Target: biotin/lipoyl attachment domain-containing protein from Archaeoglobaceae, with the sequence MKYKVKVGDNEYEVEVSEISPMKFEVSVNGKKAVIEILEEEFKRIFKEVKAPSAEVEVKEIPKVEKAVAEGKEIKAEMSGTIVKVLVKEGDEVKSGQPVLILEAMKMENEVTSPFSGVVKEVRVKEGDRVSAGQTLVVIG

Starting minibinder: SPLSKMELLLRSKMLFMELLANKSAFDYDKEKNGGYASPAAERQFMENVRGIFKRVRALNKQLEEQGHAELAEMIMRVFMRQLQ

The two are predicted to dock like this:
């Protein structure tokens, strides 16, 4: 797909092509780069969107190695500041429920739980700065 | 009628490609200017990114309503990582 993107007073022609599932070639004024999303589960899901006719039969979905009992971690995707914490330890949460609001790059973002369960830990407070990859909330 | 999970994922992929285009153009312009992003360039980039995130949040709300909250969170994680 081709895009015209303004950056200040300049305009660039950008072409983005998906060369394999979740692997993209990006060209900005002829200068090329490859961007690949490395998360295995995410690649698997979006492979289905792209009619995976050449999919090698997965004989055995790898049996979920028991990620034993450490709880399910909700991590910060980028550095930012916690604006609001919407849950407390012991709260029951449903999949898709917001658990906190993170400000990053002058944007407030709801951080949602991908899991249903009970909040085991809240590791952050309002006003805390967090780093990318930092665990914010643990669901049991 | 509500969009299917597959239609929501396709639209999310298209928004991700738009995000890549915006980020790549911004990074290219910054590199061309010795690593400097003017205030105007930053404002334009942030406006574009906010618009993309508003749309992906709308798609994610539909995924959540369909019981796919883990997927919606994963999509958001991937989008935000591109801004790092």
């Amino acid at each position: 797909m081709k895009y015209k993107v303004k950056v200040g007073d300049n305009e660039y022609e950008v072409e983005v092509s998906e060369i394999s599932p979740m692997k993209f070639e990006v060209s900005v004024n002829g200068k090329k780069a490859v961007i690949e999303i490395l998360e295995e589960e995410f690649k698997r899901i979006f492979k289905e969107v792209k009619a995976p006719s050449a999919e090698v039969e997965v004989k055995e979905i790898p049996k979920v190695e028991k990620a034993v009992a450490e709880g399910k971690e909700i991590k910060a995707e980028m550095s930012g500041t916690i604006v609001k914490v919407l849950v407390k330890e012991g709260d029951e949460v449903k999949s898709g429920q917001p658990v906190l609001i993170l400000e990053a790059m002058k944007m407030e973002n709801e951080v949602t739980s991908p899991f249903s369960g009970v909040v085991k830990e809240v590791r952050v407070k309002e006003g805390d700065r967090v780093s990318a990859g930092q665990t914010l909330v643990v669901i049991g | 009628s509500p969009l299917s999970k597959m239609e929501l994922l396709l639209r999310s992929k298209m928004l991700f490609m738009e995000l890549l285009a915006n980020k790549s153009a911004f990074d290219y312009d910054k590199e061309k200017n010795g690593g400097y992003a003017s205030p105007a360039a930053e404002r334009q980039f942030m406006e574009n990114v906010r618009g993309i995130f508003k749309r992906v949040r709308a798609l994610n709300k539909q995924l959540e309503e369909q019981g796919h909250a883990e997927l919606a969170e994963m999509i958001m994680r991937v989008f935000m990582r591109q801004l790092q």

All structures and binding outcomes here are computed predictions, with no measured affinities behind them.

Round 1. With the starting binder as the baseline, what does F16R + E73Q do?

Prediction: The modelled interaction gets weaker, and both mutations are dropped. In the binder's first helix, F16 lies against target M22, F24 and I37. Arginine keeps only F24 and adds a hydrogen bond to the target's P21 backbone. In the third helix, Q73 removes a negative charge near target E77. Putting a charge in a hydrophobic patch plausibly outweighs that relief, though neither mutation is tested alone.

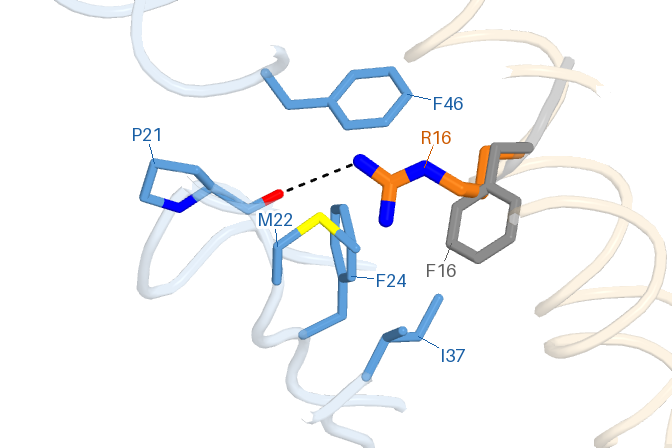
F16R near target P21, M22, F24 and I37, with the old side chain gray, the new one orange and target residues blue. The close-ups each come from a single predicted structure, whose polar contacts are dashed; the discussion ignores those that don't recur across predictions.

Round 2. How does A41V, in the binder's second helix, compare with the baseline?

Prediction: Binding is expected to stay about the same, so alanine remains. A41 rests against target V7, whereas the larger valine only grazes V7 and G8. Binder N22 and Q44 also lose their contacts with target V5 and K6.

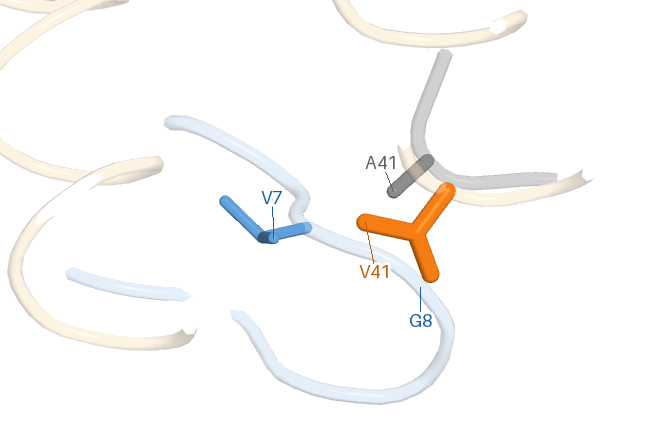
A41V beside target V7 and G8.

Round 3. What happens with F16M?

Prediction: This mutation is predicted to strengthen binding and enters the baseline. Of the ring's target partners, M22, F24 and I37, methionine retains just I37, which binder Q82 now reaches too. The contacts alone do not explain the gain, but a flexible hydrophobic chain may fit more easily than a rigid ring.

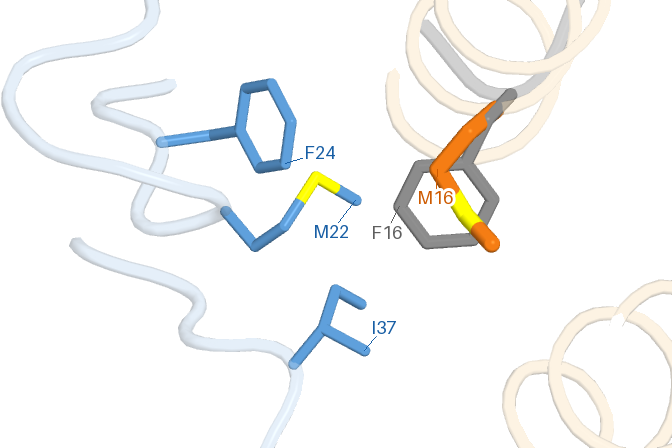
F16M with target M22, F24 and I37.

Round 4. What is the effect of A40K in the second helix?

Prediction: The modelled interaction hardly changes, and the mutation is set aside. Alanine only brushes target G8, while lysine lies against it and forms a salt bridge with target D9. Binder Q44 gains a hydrogen bond to the G8 backbone. Competition from water may leave these polar contacts worth little.

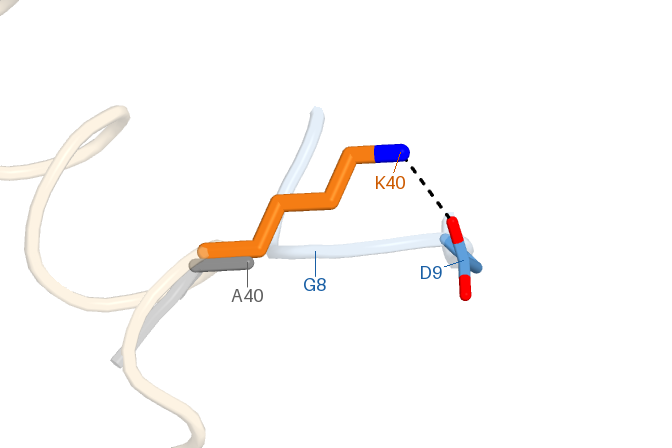
A40K near target G8 and D9, with the old binder overlaid on the new pose.

Round 5. How does the binder fare with N22L + V78E?

Prediction: Expected binding is similar, and the baseline stands. In the first helix, leucine makes only glancing contact with target V5, where asparagine sat closely. In the third, glutamate keeps valine's contact with target F42 and trades E39 for I37. The pose shifts, and a new salt bridge from binder E18 to target K59 may help offset the one lost between binder R81 and target E39.

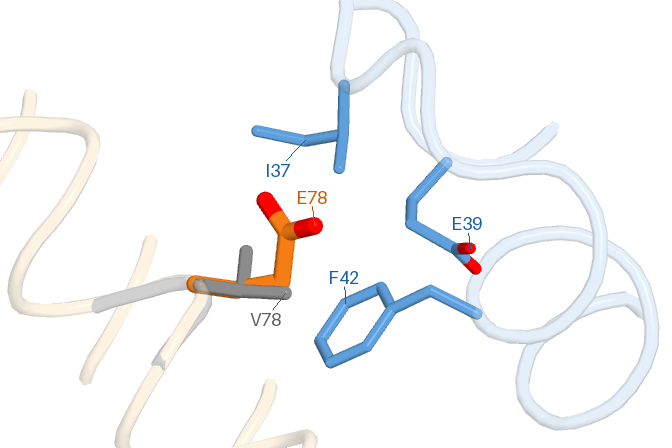
V78E among target I37, E39 and F42, with the old binder overlaid on the new pose.

Round 6. What follows from A21P + Q44P?

Prediction: The variant is expected to be a far weaker binder and is discarded. In the baseline, A21 nestles against target Y3 and V14, and Q44 touches target K6. With the prolines, no bound arrangement can be modelled reliably. Both positions are helical and proline cannot donate a backbone hydrogen bond, so either mutation could distort its helix.

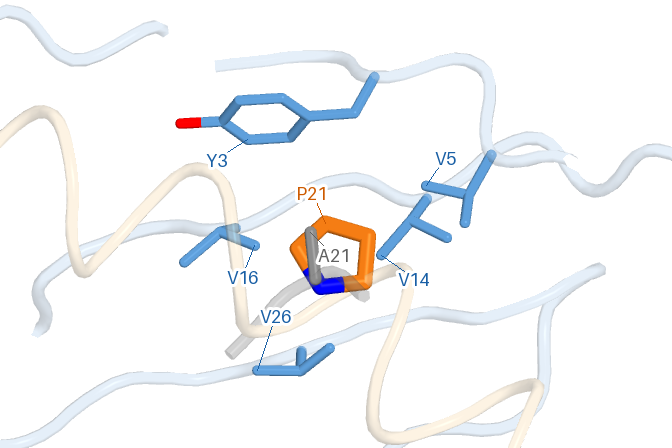
A21P near target Y3, V5 and V14, with the variant overlaid on the earlier design's pose.

Round 7. What does E70Y + F79M do in the third helix?

Prediction: The modelled interaction gets stronger, and both mutations are carried forward. Binder E70 has no lasting target contact, but tyrosine lies against target E41 and hydrogen-bonds to it. Position 79 makes no consistent target contact before or after. Replacing an acid with a hydrogen-bond donor near E41 is the likelier explanation, although an indirect contribution from M79 cannot be excluded.

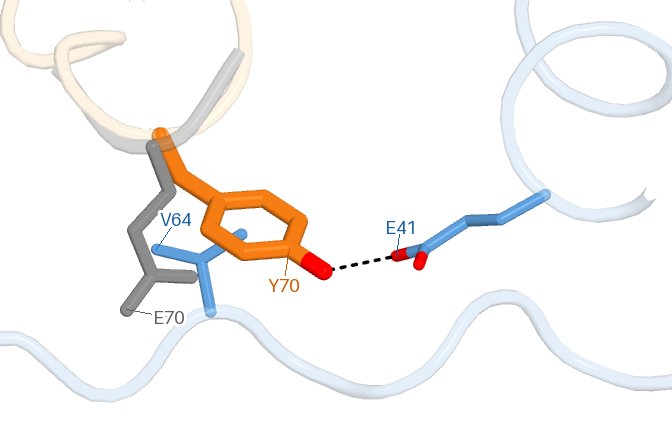
E70Y with target E41 and V64, with the old binder overlaid on the new pose.

Round 8. How does M16L + R81K compare with that baseline?

Prediction: The pair is expected to help and becomes part of the baseline. Binder M16 by now touches target I37 and F42, and leucine keeps both while adding M22 and F24. In the third helix, K81 preserves arginine's salt bridge to target E39. Fuller coverage of the hydrophobic patch probably explains the gain, but leucine's share is not isolated.

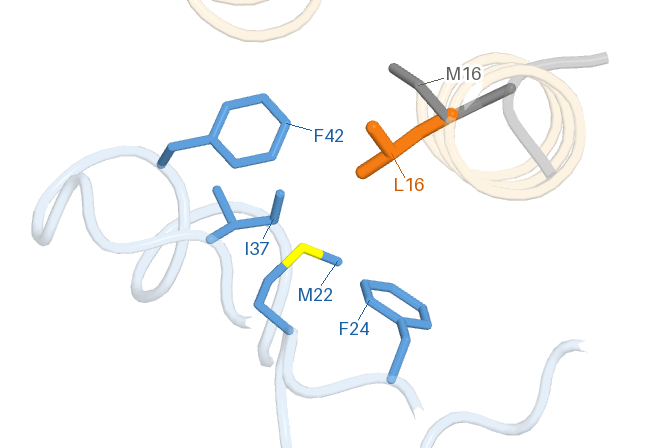
M16L among target M22, F24, I37 and F42.

Round 9. What about E73S + M74V, also in the third helix?

Prediction: These mutations are predicted to weaken binding, and neither is kept. Binder E73 has no persistent partner in this baseline, and serine merely skims target G96 and T112. V74 meets the same target residues as methionine, E41, F42 and I45, so lost partners do not explain the result. Valine's shorter reach and lower helix propensity may be responsible, though serine also favors helices less than glutamate does.

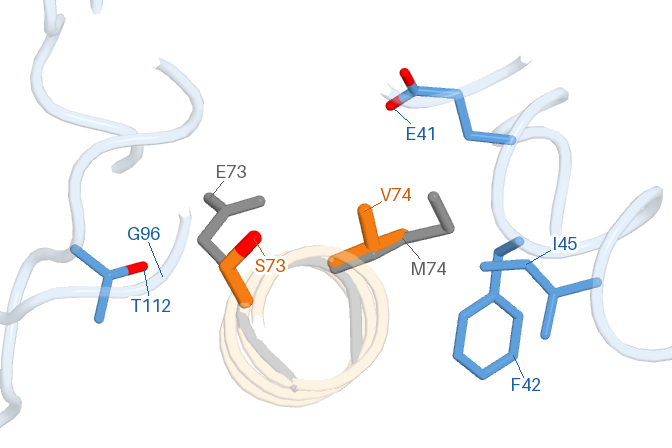
M74V and E73S with target E41, F42, I45, G96 and T112, with the old binder overlaid on the new pose.

Round 10. What comes of S4T, in a loop near the binder's N terminus?

Prediction: Modelled binding is essentially unchanged, and serine stays. Neither side chain holds a contact with the target, so the added methyl group has no evident partner.

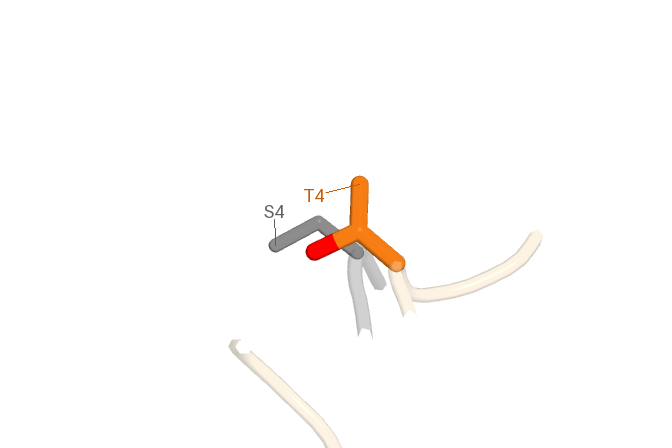
S4T, with no target residue close enough to be drawn.

Round 11. Where does K5Y + R77K leave the binder?

Prediction: It is expected to bind about as well as the baseline, which is retained. In the first helix, position 5 swaps a faint touch on target V58 for one on I45. In the third, position 77 loses its marginal contact with target E39. The pose moves, bringing binder L9 and I75 against target I45 and F42 while binder M6 leaves target V49.

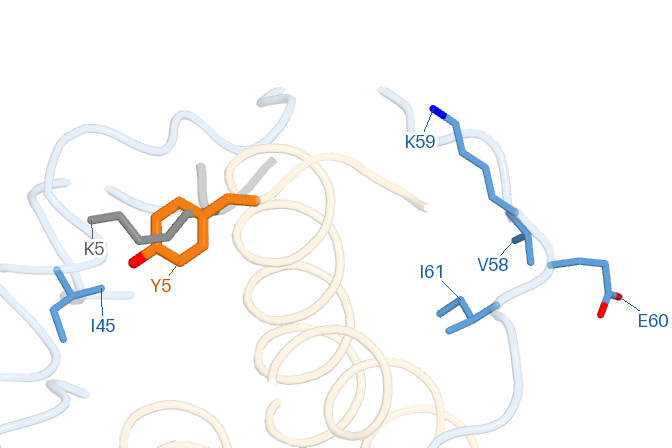
K5Y with target I45, V58, K59, E60 and I61.

Round 12. What is the result of L10R + A40K?

Prediction: The pair makes little difference to predicted binding and is not adopted. Leucine in the first helix sits against target V49, whereas arginine only grazes V49 and P52. Binder K40 again meets target G8 and pairs with D9. Since A40K alone was neutral earlier, the leucine contact seems to contribute little.

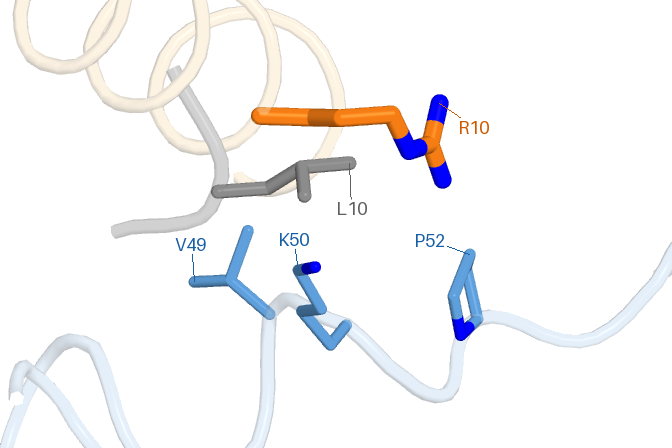
L10R near target V49, K50 and P52.

Round 13. How does K5L + Y28H, both in the first helix, turn out?

Prediction: The modelled interaction holds level, leaving the baseline in place. Position 5 gives up its slight contact with target V58. Histidine keeps tyrosine's partners, target Y12, V28 and K31, suggesting that a smaller ring can serve here.

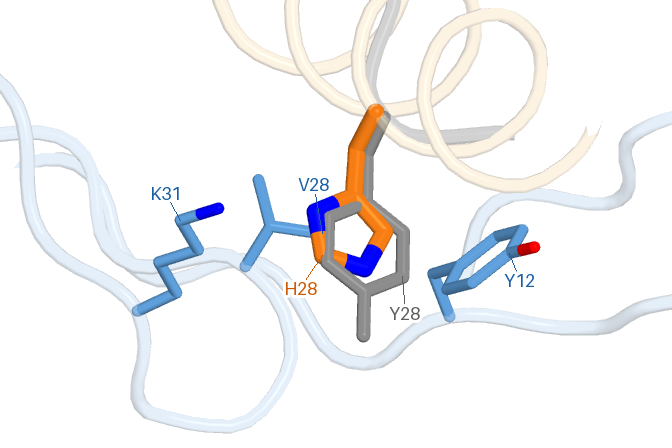
Y28H with target Y12, V28 and K31, with the old binder overlaid on the new pose.

Round 14. What does L16Y do?

Prediction: It is expected to hurt binding severely, so leucine stays. Tyrosine retains target F24 and I37 but loses M22 and F42, and binder Q82 comes away from I37. A bulky ring with a polar hydroxyl appears to suit this hydrophobic patch poorly, consistent with the earlier preference for methionine over phenylalanine.

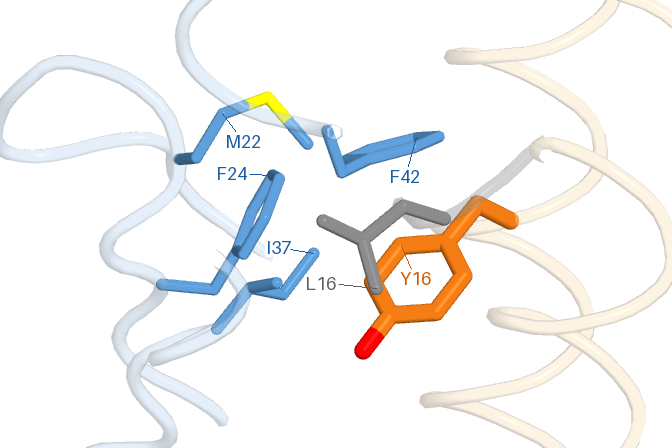
L16Y among target M22, F24, I37 and F42.

Round 15. How does A40K fare alone on the current baseline?

Prediction: No real change in binding is expected, and alanine is kept. Lysine replaces a light touch on target G8 with closer contact to G8 and D9, including the D9 salt bridge. This charge pair forms repeatedly without an apparent benefit.

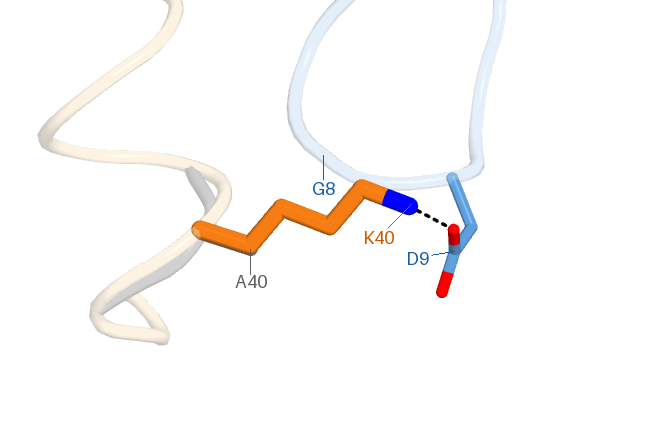
A40K beside target G8 and D9, with the old binder overlaid on the new pose.

Round 16. What happens with L10Q + S24A in the first helix?

Prediction: Modelled binding stays comparable, and the mutations are left out. Glutamine maintains leucine's contact with target V49. Serine only skirts target V26, V28 and I35, and alanine likewise skirts the first two. The pose shifts and binder R77 gains a salt bridge to target E39, with no clear net effect.

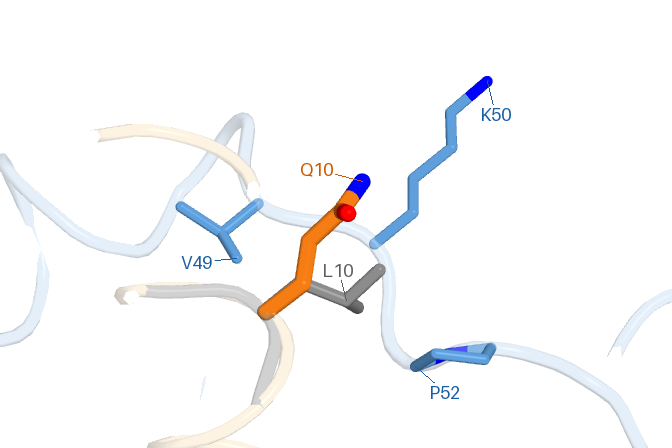
L10Q near target V49, K50 and P52, with the old binder overlaid on the new pose.

The best design is the baseline from round 8, carrying F16L + E70Y + F79M + R81K relative to the start. It is predicted to bind far more strongly, and its interface is modelled with confidence. Its sequence is SPLSKMELLLRSKMLLMELLANKSAFDYDKEKNGGYASPAAERQFMENVRGIFKRVRALNKQLEEQGHAYLAEMIMRVMMKQLQ

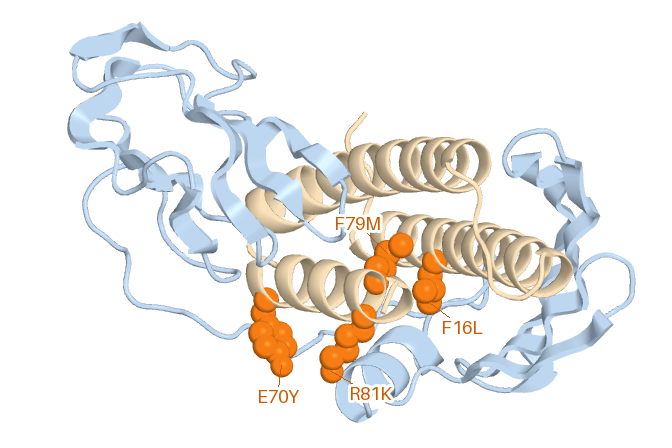
The whole final complex, with the target pale blue, the binder pale orange and side chains that differ from the start as orange spheres.

For this target, the predictions favor a largely hydrophobic interface with an aliphatic side chain at binder position 16. Leucine there spans target M22, F24, I37 and F42, and methionine also improves on phenylalanine in the models. Binder M17, L20, A21 and A25 cover the target's strands, followed by a ring, tyrosine or histidine, at 28. Binder L9, L71, M74, I75 and V78 cover the helix bearing target F42, I45 and F46. Many of these positions are never varied, so their role is inferred from contacts.

Among polar contacts, the favored design offers Y70 to target E41 and a positive charge at 81 to target E39, though both Y70 and K81 arrive with a second mutation. Changes at binder positions 4, 5, 10, 40 and 41 bring little predicted benefit, even with a new salt bridge. The predictions argue against tyrosine at 16 and the paired helical prolines at 21 and 44, and less decisively against arginine at 16 or shortening 73 and 74 together.